A surface that mixes charged side chains, hydrophobic patches and exposed loop backbone poses an awkward chemical problem: a binder must cover the greasy parts while replacing the water around the polar ones. Here that surface belongs to a bacterial ferritin/DPS domain-containing protein, and the starting design is a 70-residue minibinder. All structures and binding outcomes below are computed predictions, not laboratory measurements.

Target sequence: MTEFTIPGLTDTQSRKIADLLQSQLSTYNDLHLTLKHVHWNVVGPNFIGVHEMLDPQVELVRGYADAVAERIAALGRSPQGTPGAILKDRTWDDYSVGRDTVQAHLAALDLVYSGVIGDTRKAIEQLDELDLVSQDLLIGHSGELEKFQWFVRAHLENSGGQLSNRDALTEKGAAARAKKKSPVK

Starting design: MRFIRLGGGDDPLTVELARRLNALLDADPDDPAEVRRRIAEVEEHLAAHPELAKRHPGAVKIVARARRRQ

Here is the predicted structure of the unmutated complex.
């Protein structure tokens, strides 16, 4: 670890920025592993469409993680990318759906994206007073993540414009509700 | 932010924990009495059901972070 940081920032400022970005790095690392887990575990009708939809999202989120990690490094800090760092940093539960239908997984994944997007938007707000360059990075990511969630939600929408997982507060609850309301058995 | 990711199923204790956590995260930070009330509601539920803290260590972290800001 070096003792320098980006010109115009104090060591205290760089530490605050890097701590916030570390939480984001762990969020992205958890997300792309979760997306890949779903990619492996979906079964049943529309399997191939969802199986193929998710892999590009995995690769893009890996890129978001890399960009955040390199920003931490540029601040003179050590980005933590290990599984232990993910467990230390996350405030959410491990993804809990195993081998299951597209509808079950996408219902649960919608909650995953809601958490990630909410956390990302909060980080964007906090960076407004800390580092506009890091804020700009996360703004770009947020737009893409919101698009990915839209792809997920498009599979969950019924003919009345309602999501099959509405009112669910847990991943397995969302999955169970989506299976009950699915037009395909 | 208005949503917390909890794993697990639809058991009433986990659902209630999620509800209380979302209320805490949704509380107006400029209303410290509301924030303290929401913290206490999560703590009460976790204290009454100790297995929930073990299953959801992130809930404990959220409460601890909220307490430090008070």
């Amino acid at each position: 670890m070096t003792e320098f940081t980006i010109p115009g920032l104090t060591d205290t400022q760089s530490r605050k920025i890097a701590d916030l970005l570390q939480s984001q790095l762990s969020t992205y690392n958890d997300l792309h592993l979760t997306l890949k887990h779903v990619h492996w575990n979906v079964v049943g009708p529309n399997f191939i469409g969802v199986h193929e939809m998710l892999d590009p999202q995995v690769e893009l989120v890996r890129g978001y993680a890399d960009a955040v990690a390199e920003r931490i490094a540029a601040l003179g800090r050590s980005p933590q990318g290990t599984p232990g760092a993910i467990l230390k940093d996350r405030t959410w539960d491990d993804y809990s759906v195993g081998r299951d239908t597209v509808q079950a997984h996408l219902a649960a994944l919608d909650l995953v994206y809601s958490g990630v997007i909410g956390d990302t938007r909060k980080a964007i707000e906090q960076l407004d007073e800390l580092d506009l360059v890091s804020q700009d990075l996360l703004i770009g990511h947020s737009g893409e993540l919101e698009k990915f969630q839209w792809f997920v939600r498009a599979h969950l929408e019924n003919s009345g414009g309602q999501l099959s997982n509405r009112d669910a507060l847990t991943e397995k609850g969302a999955a169970a509700r989506a299976k009950k309301k699915s037009p395909v058995k | 932010m208005r949503f917390i990711r909890l794993g697990g199923g639809d058991d009433p204790l986990t659902v209630e924990l999620a509800r209380r956590l979302n209320a805490l995260l949704d509380a107006d930070p400029d209303d410290p009495a509301e924030v303290r009330r929401r913290i206490a509601e999560v703590e009460e539920h976790l204290a009454a059901h100790p297995e929930l803290a073990k299953r959801h260590p992130g809930a404990v972290k959220i409460v601890a972070r909220a307490r430090r800001r008070q």

The binder lays its N-terminal loop across the site, with its fourth helix alongside. Each mutant is made from the running best and compared with it.

The first mutant, I4P+R5M, changes the N-terminal loop and is predicted to bind worse. In the starting design, Ile4 only grazes target Leu169, while Arg5 forms a salt bridge with target Asp30 and rests against Trp92, Val112 and Gly115. The mutant cannot be placed reliably, so neither the rigid proline nor the lost charge can be singled out.

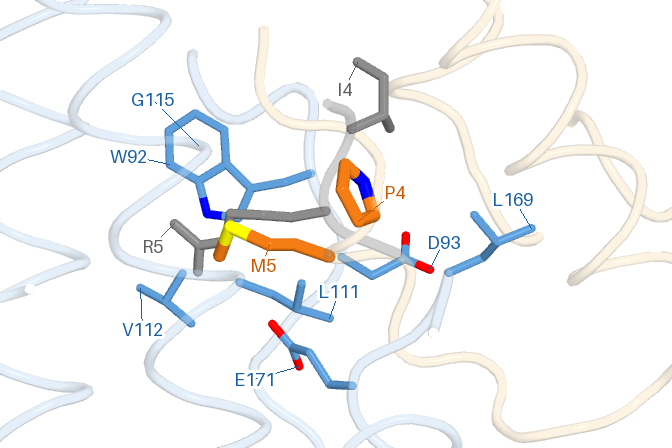
I4P+R5M near target Trp92, Asp93, Val112 and Leu169, with old side chains gray, new ones orange and target residues blue. These views use one predicted model apiece and draw its polar contacts as dashes; the description keeps to bonds found in a majority of the models.

I4R+R55E, in the loop and third helix, ranks higher and becomes the running best. Unlike isoleucine, Arg4 forms a salt bridge with target Asp119, hydrogen-bonds to Thr91 and lies against Trp92. Binder position 55 stays marginal to target Asp93. A long cationic side chain suits these acidic and aromatic neighbors, making Arg4 the likelier contributor, although neither change is tested alone.

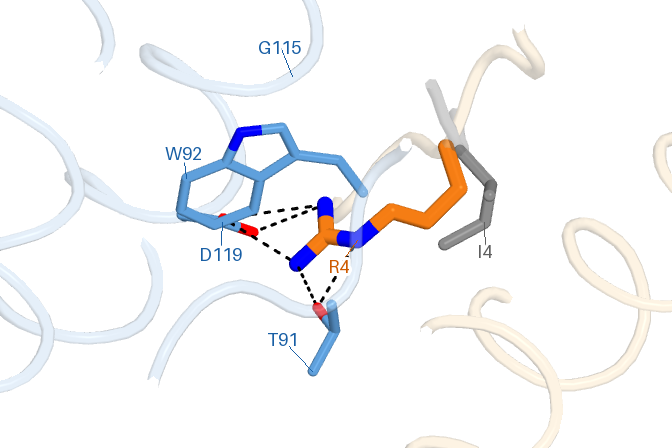
I4R beside target Thr91, Trp92, Gly115 and Asp119.

For R5F+I62L, in the loop and fourth helix, the predicted effect is negative. In the running best, Arg5 pairs with target Glu171 and hydrogen-bonds to the Asp93 backbone. Phenylalanine keeps the contacts with target Trp92, Leu111 and Val112 but supplies neither polar interaction. Leu62 meets target Thr91 as isoleucine did, which points tentatively to position 5.

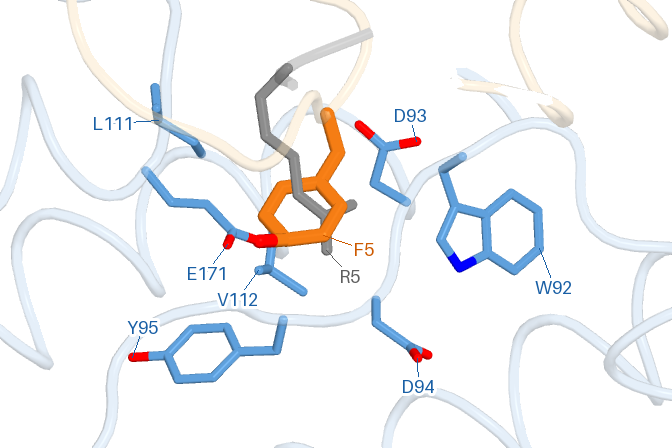
R5F among target Trp92, Tyr95, Leu111, Val112 and Glu171.

L6I is predicted to destabilize the complex. Leu6 of the binder loop forms backbone hydrogen bonds with target Leu169 and Glu171. Isoleucine touches target Thr170 but loses the Leu169 bond, and binder Arg2 loses its salt bridge with target Asp119. Branching next to the backbone may shift the loop.

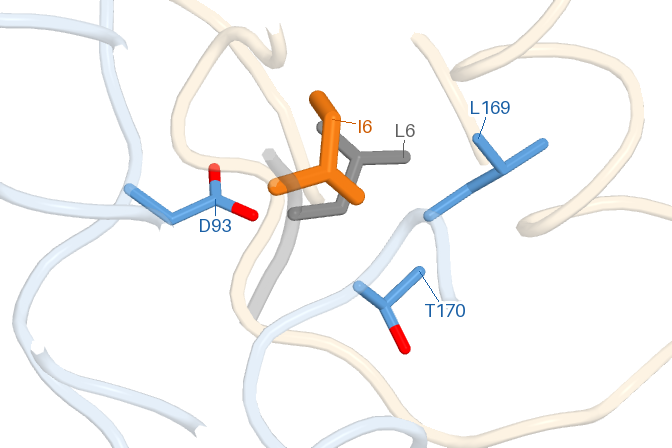
L6I near target Asp93, Leu169 and Thr170.

G8P, farther along the loop, ranks far lower. The Gly8 backbone hydrogen-bonds to target Ser96, Thr170 and Lys172, whereas the mutant has no dependable modelled position. Proline lacks an amide hydrogen and restricts backbone angles, either of which could disrupt this arrangement.

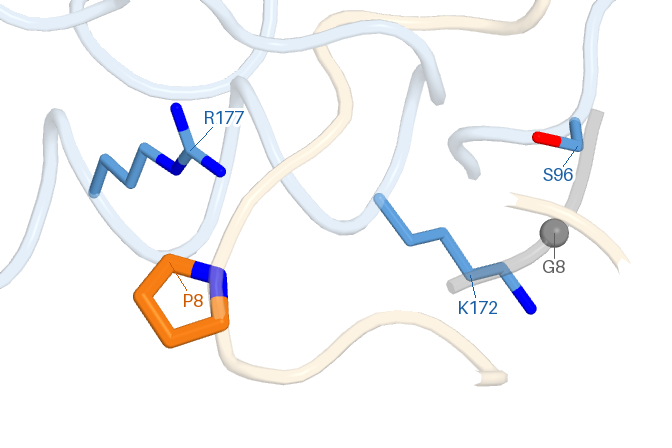
G8P laid onto the earlier design's pose, near target Ser96, Lys172 and Arg177.

R5F alone is predicted to bind worse. The ring contacts only target Glu171, without arginine's salt bridge or its bond to the Asp93 backbone. This change is therefore unfavorable even without I62L, plausibly because an uncharged ring cannot satisfy those polar partners.

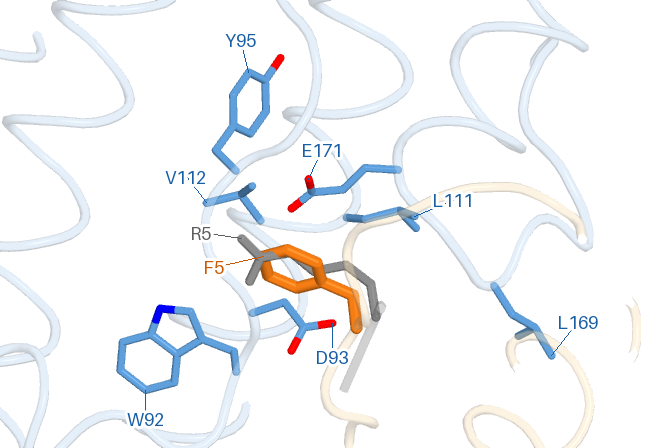
R5F with target Trp92, Asp93, Leu111 and Glu171.

T14I, in the first helix, has a negative predicted effect. Both side chains barely reach target Thr170, so local contacts offer no explanation. Elsewhere, binder Leu6 and Gly8 lose hydrogen bonds to target Leu169 and Ser96, respectively, hinting at an indirect effect.

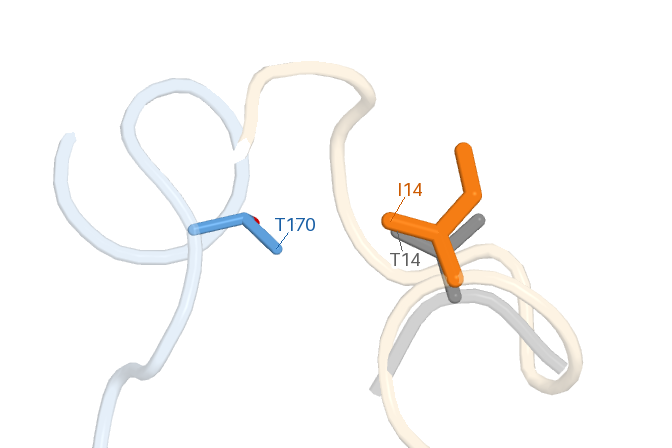
T14I near target Thr170.

With L6V, the design ranks lower. Valine only brushes target Leu169 and Glu171, and the backbone bonds that leucine made to them disappear. Like isoleucine, valine branches at the beta carbon, a shape this part of the loop appears to tolerate poorly.

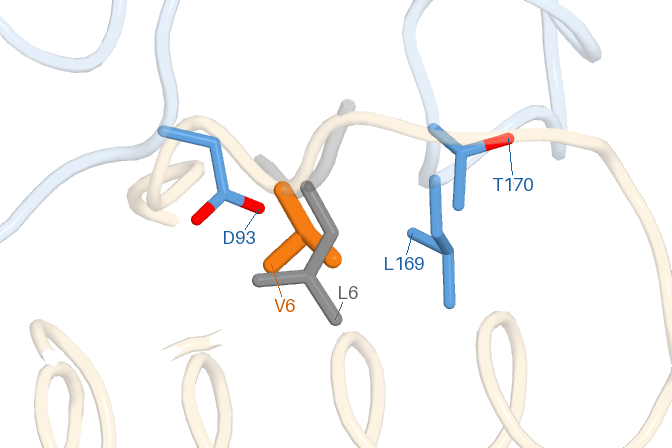
L6V beside target Asp93, Leu169 and Thr170.

The loop change G7S is predicted to bind far better and is carried forward. Serine retains glycine's backbone hydrogen bond to target Asp93 and adds a side-chain hydrogen bond and close contact with it. Binder Arg4 also gains a bond to the target Thr91 backbone. A small hydroxyl suits the carboxylate and may steady the whole loop.

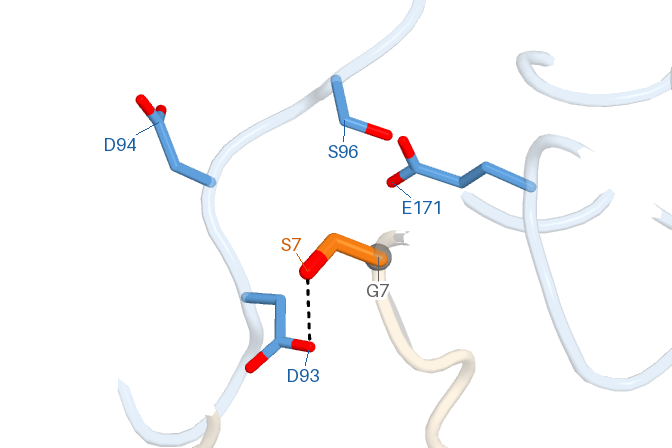
G7S with target Asp93, Asp94, Ser96 and Glu171.

At the binder's N-terminus, M1Q has a strongly negative predicted effect. Methionine and glutamine both make only glancing contact with target Gly118, and the contacts do not explain the result.

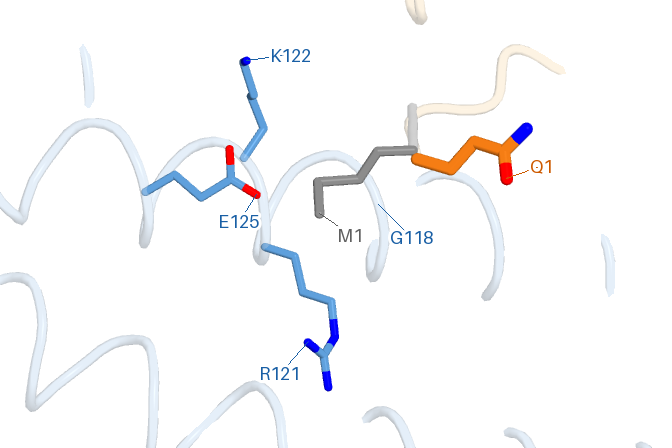
M1Q near target Gly118, Arg121, Lys122 and Glu125.

The loop mutant L6I+G9A ranks far lower. Ile6 again lacks the backbone bond to target Leu169, and Ala9 loses the one glycine made to target Thr170. Both changes may loosen the pairing with this target segment, but alanine's share is not isolated.

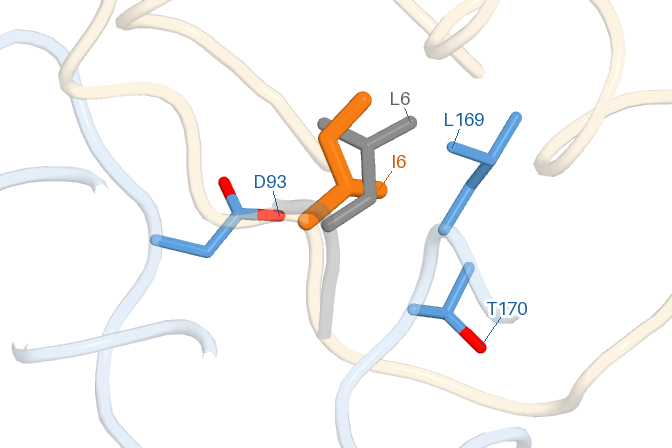
L6I beside target Asp93, Leu169 and Thr170.

K61Y, in the fourth helix, is predicted to bind far worse. Lys61 hydrogen-bonds to the backbone of target Leu87, Lys88 and Arg90, where a helix ends, and leans on Thr91. The mutant yields no trustworthy placement. An ammonium group suits exposed carbonyls, and a bulky, neutral tyrosine probably cannot substitute.

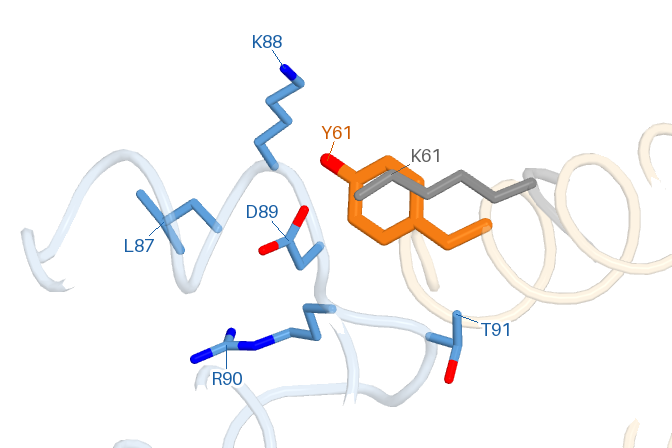
K61Y with target Leu87, Lys88, Arg90 and Thr91.

G8R is predicted to destabilize the complex greatly. Glycine's backbone bond to target Lys172 is lost, and arginine merely skims target Asp93. Neighboring binder residues also lose hydrogen bonds. Together with the proline result, this suggests that the position needs glycine's small size or flexibility.

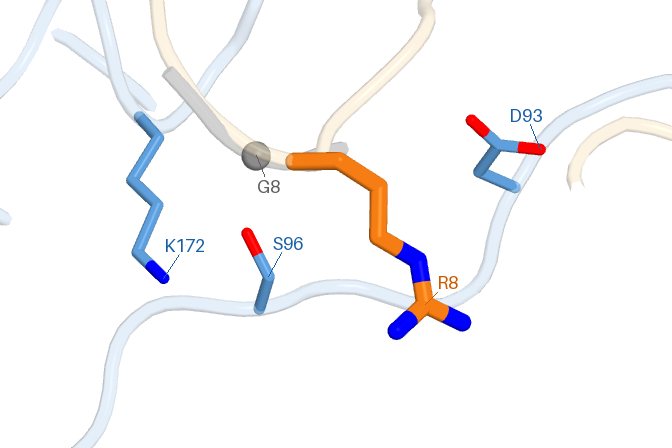
G8R near target Asp93, Ser96 and Lys172.

For R5E, the predicted effect is strongly negative. Glutamate still contacts target Leu111 and Val112 and bonds to the Val112 backbone, but it loses the bond to Asp93. It also puts a negative charge beside target Glu171, probably turning attraction into repulsion.

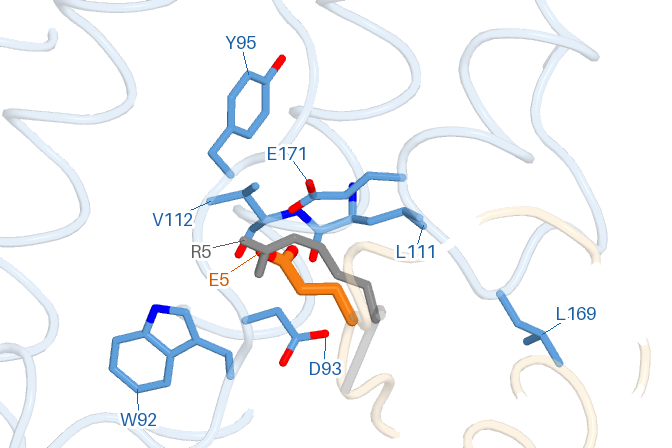
R5E among target Asp93, Leu111, Val112 and Glu171.

R5L+R19I, in the loop and first helix, ranks far lower. Leu5 gives up arginine's salt bridge with target Glu171 and its contacts with Leu111 and Val112. Ile19 settles against target Leu169, which Arg19 hardly reached. The changes are not separated, but the outcome fits the other replacements of Arg5.

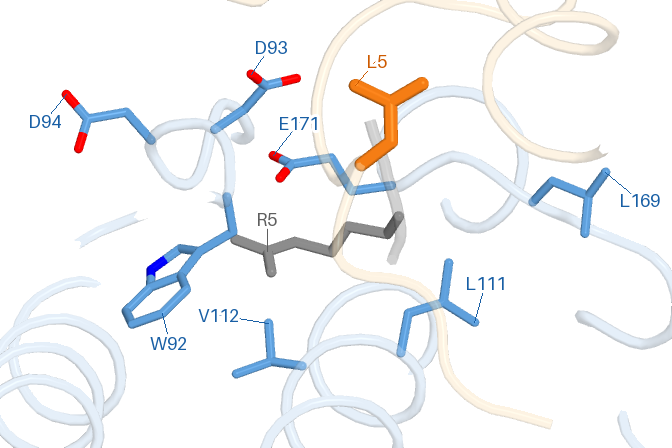
R5L near target Asp93, Leu111, Val112 and Glu171.

I62L alone is predicted to stabilize the complex and joins the running best. Leucine rests against target Thr91 as isoleucine did, and binder Arg65 now contacts Thr91 too. Leucine's greater helix propensity may help seat the fourth helix. The earlier decline with R5F+I62L thus probably reflects R5F.

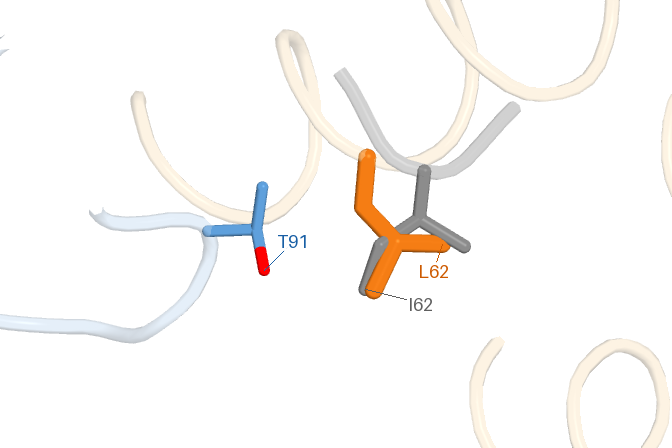
I62L beside target Thr91.

R5F, made on this new running best, is predicted to bind far worse. Phenylalanine maintains contact with target Leu111, Val112 and Glu171 but loses the salt bridge and the bond to the Asp93 backbone. Binder Arg4 also loses its hydrogen bonds to target Thr91. Hydrophobic contact again appears insufficient here.

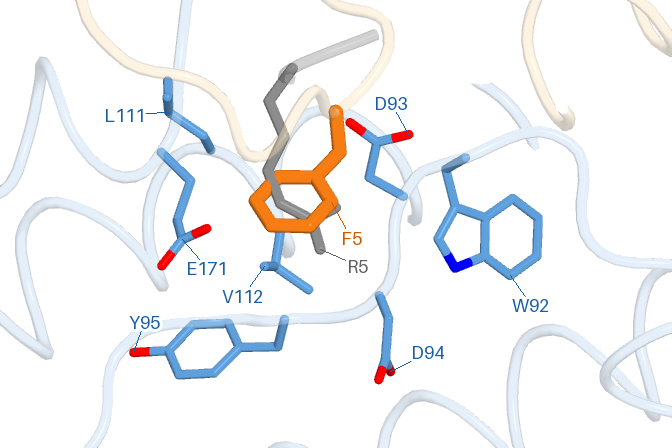
R5F among target Trp92, Asp93, Leu111, Val112 and Glu171.

The best design overall carries I4R+G7S+R55E+I62L. It is predicted to bind far better than the starting design, and its interface is modelled with confidence.

Final design: MRFRRLSGGDDPLTVELARRLNALLDADPDDPAEVRRRIAEVEEHLAAHPELAKEHPGAVKLVARARRRQ

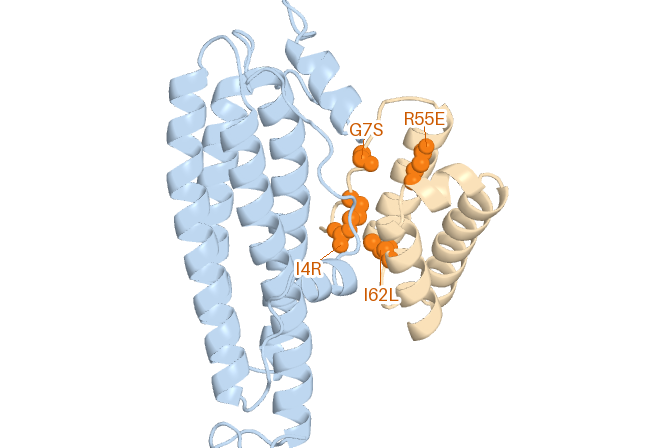
The final complex, with the target pale blue, the binder pale orange and side chains that differ from the start as orange spheres.

For this target, the predictions favor an N-terminal loop that combines positive charge with backbone pairing. Binder Arg2 and Arg4 face target Asp119, while Arg5 reaches past Leu111 and Val112 to pair with Glu171. Binder Phe3 covers target Leu111, Gly115 and Leu169, although no alternative is tested. Leucine at position 6 and glycine at 8 preserve backbone bonds to target Leu169, Glu171 and Lys172, and serine at 7 offers a hydroxyl to target Asp93. In the binder's fourth helix, the predictions favor lysine at 61 for the target's exposed backbone and leucine at 62 against target Thr91.

They disfavor hydrophobic or acidic residues at binder position 5, beta-branched residues at 6, proline or arginine at 8, and tyrosine at 61. Glycine at 9 is the safer choice, though its replacement is tested only in combination. Even Met1 and Thr14, which hardly reach the target, rank above their tested replacements, so sparse contact does not mean that a position is free to change.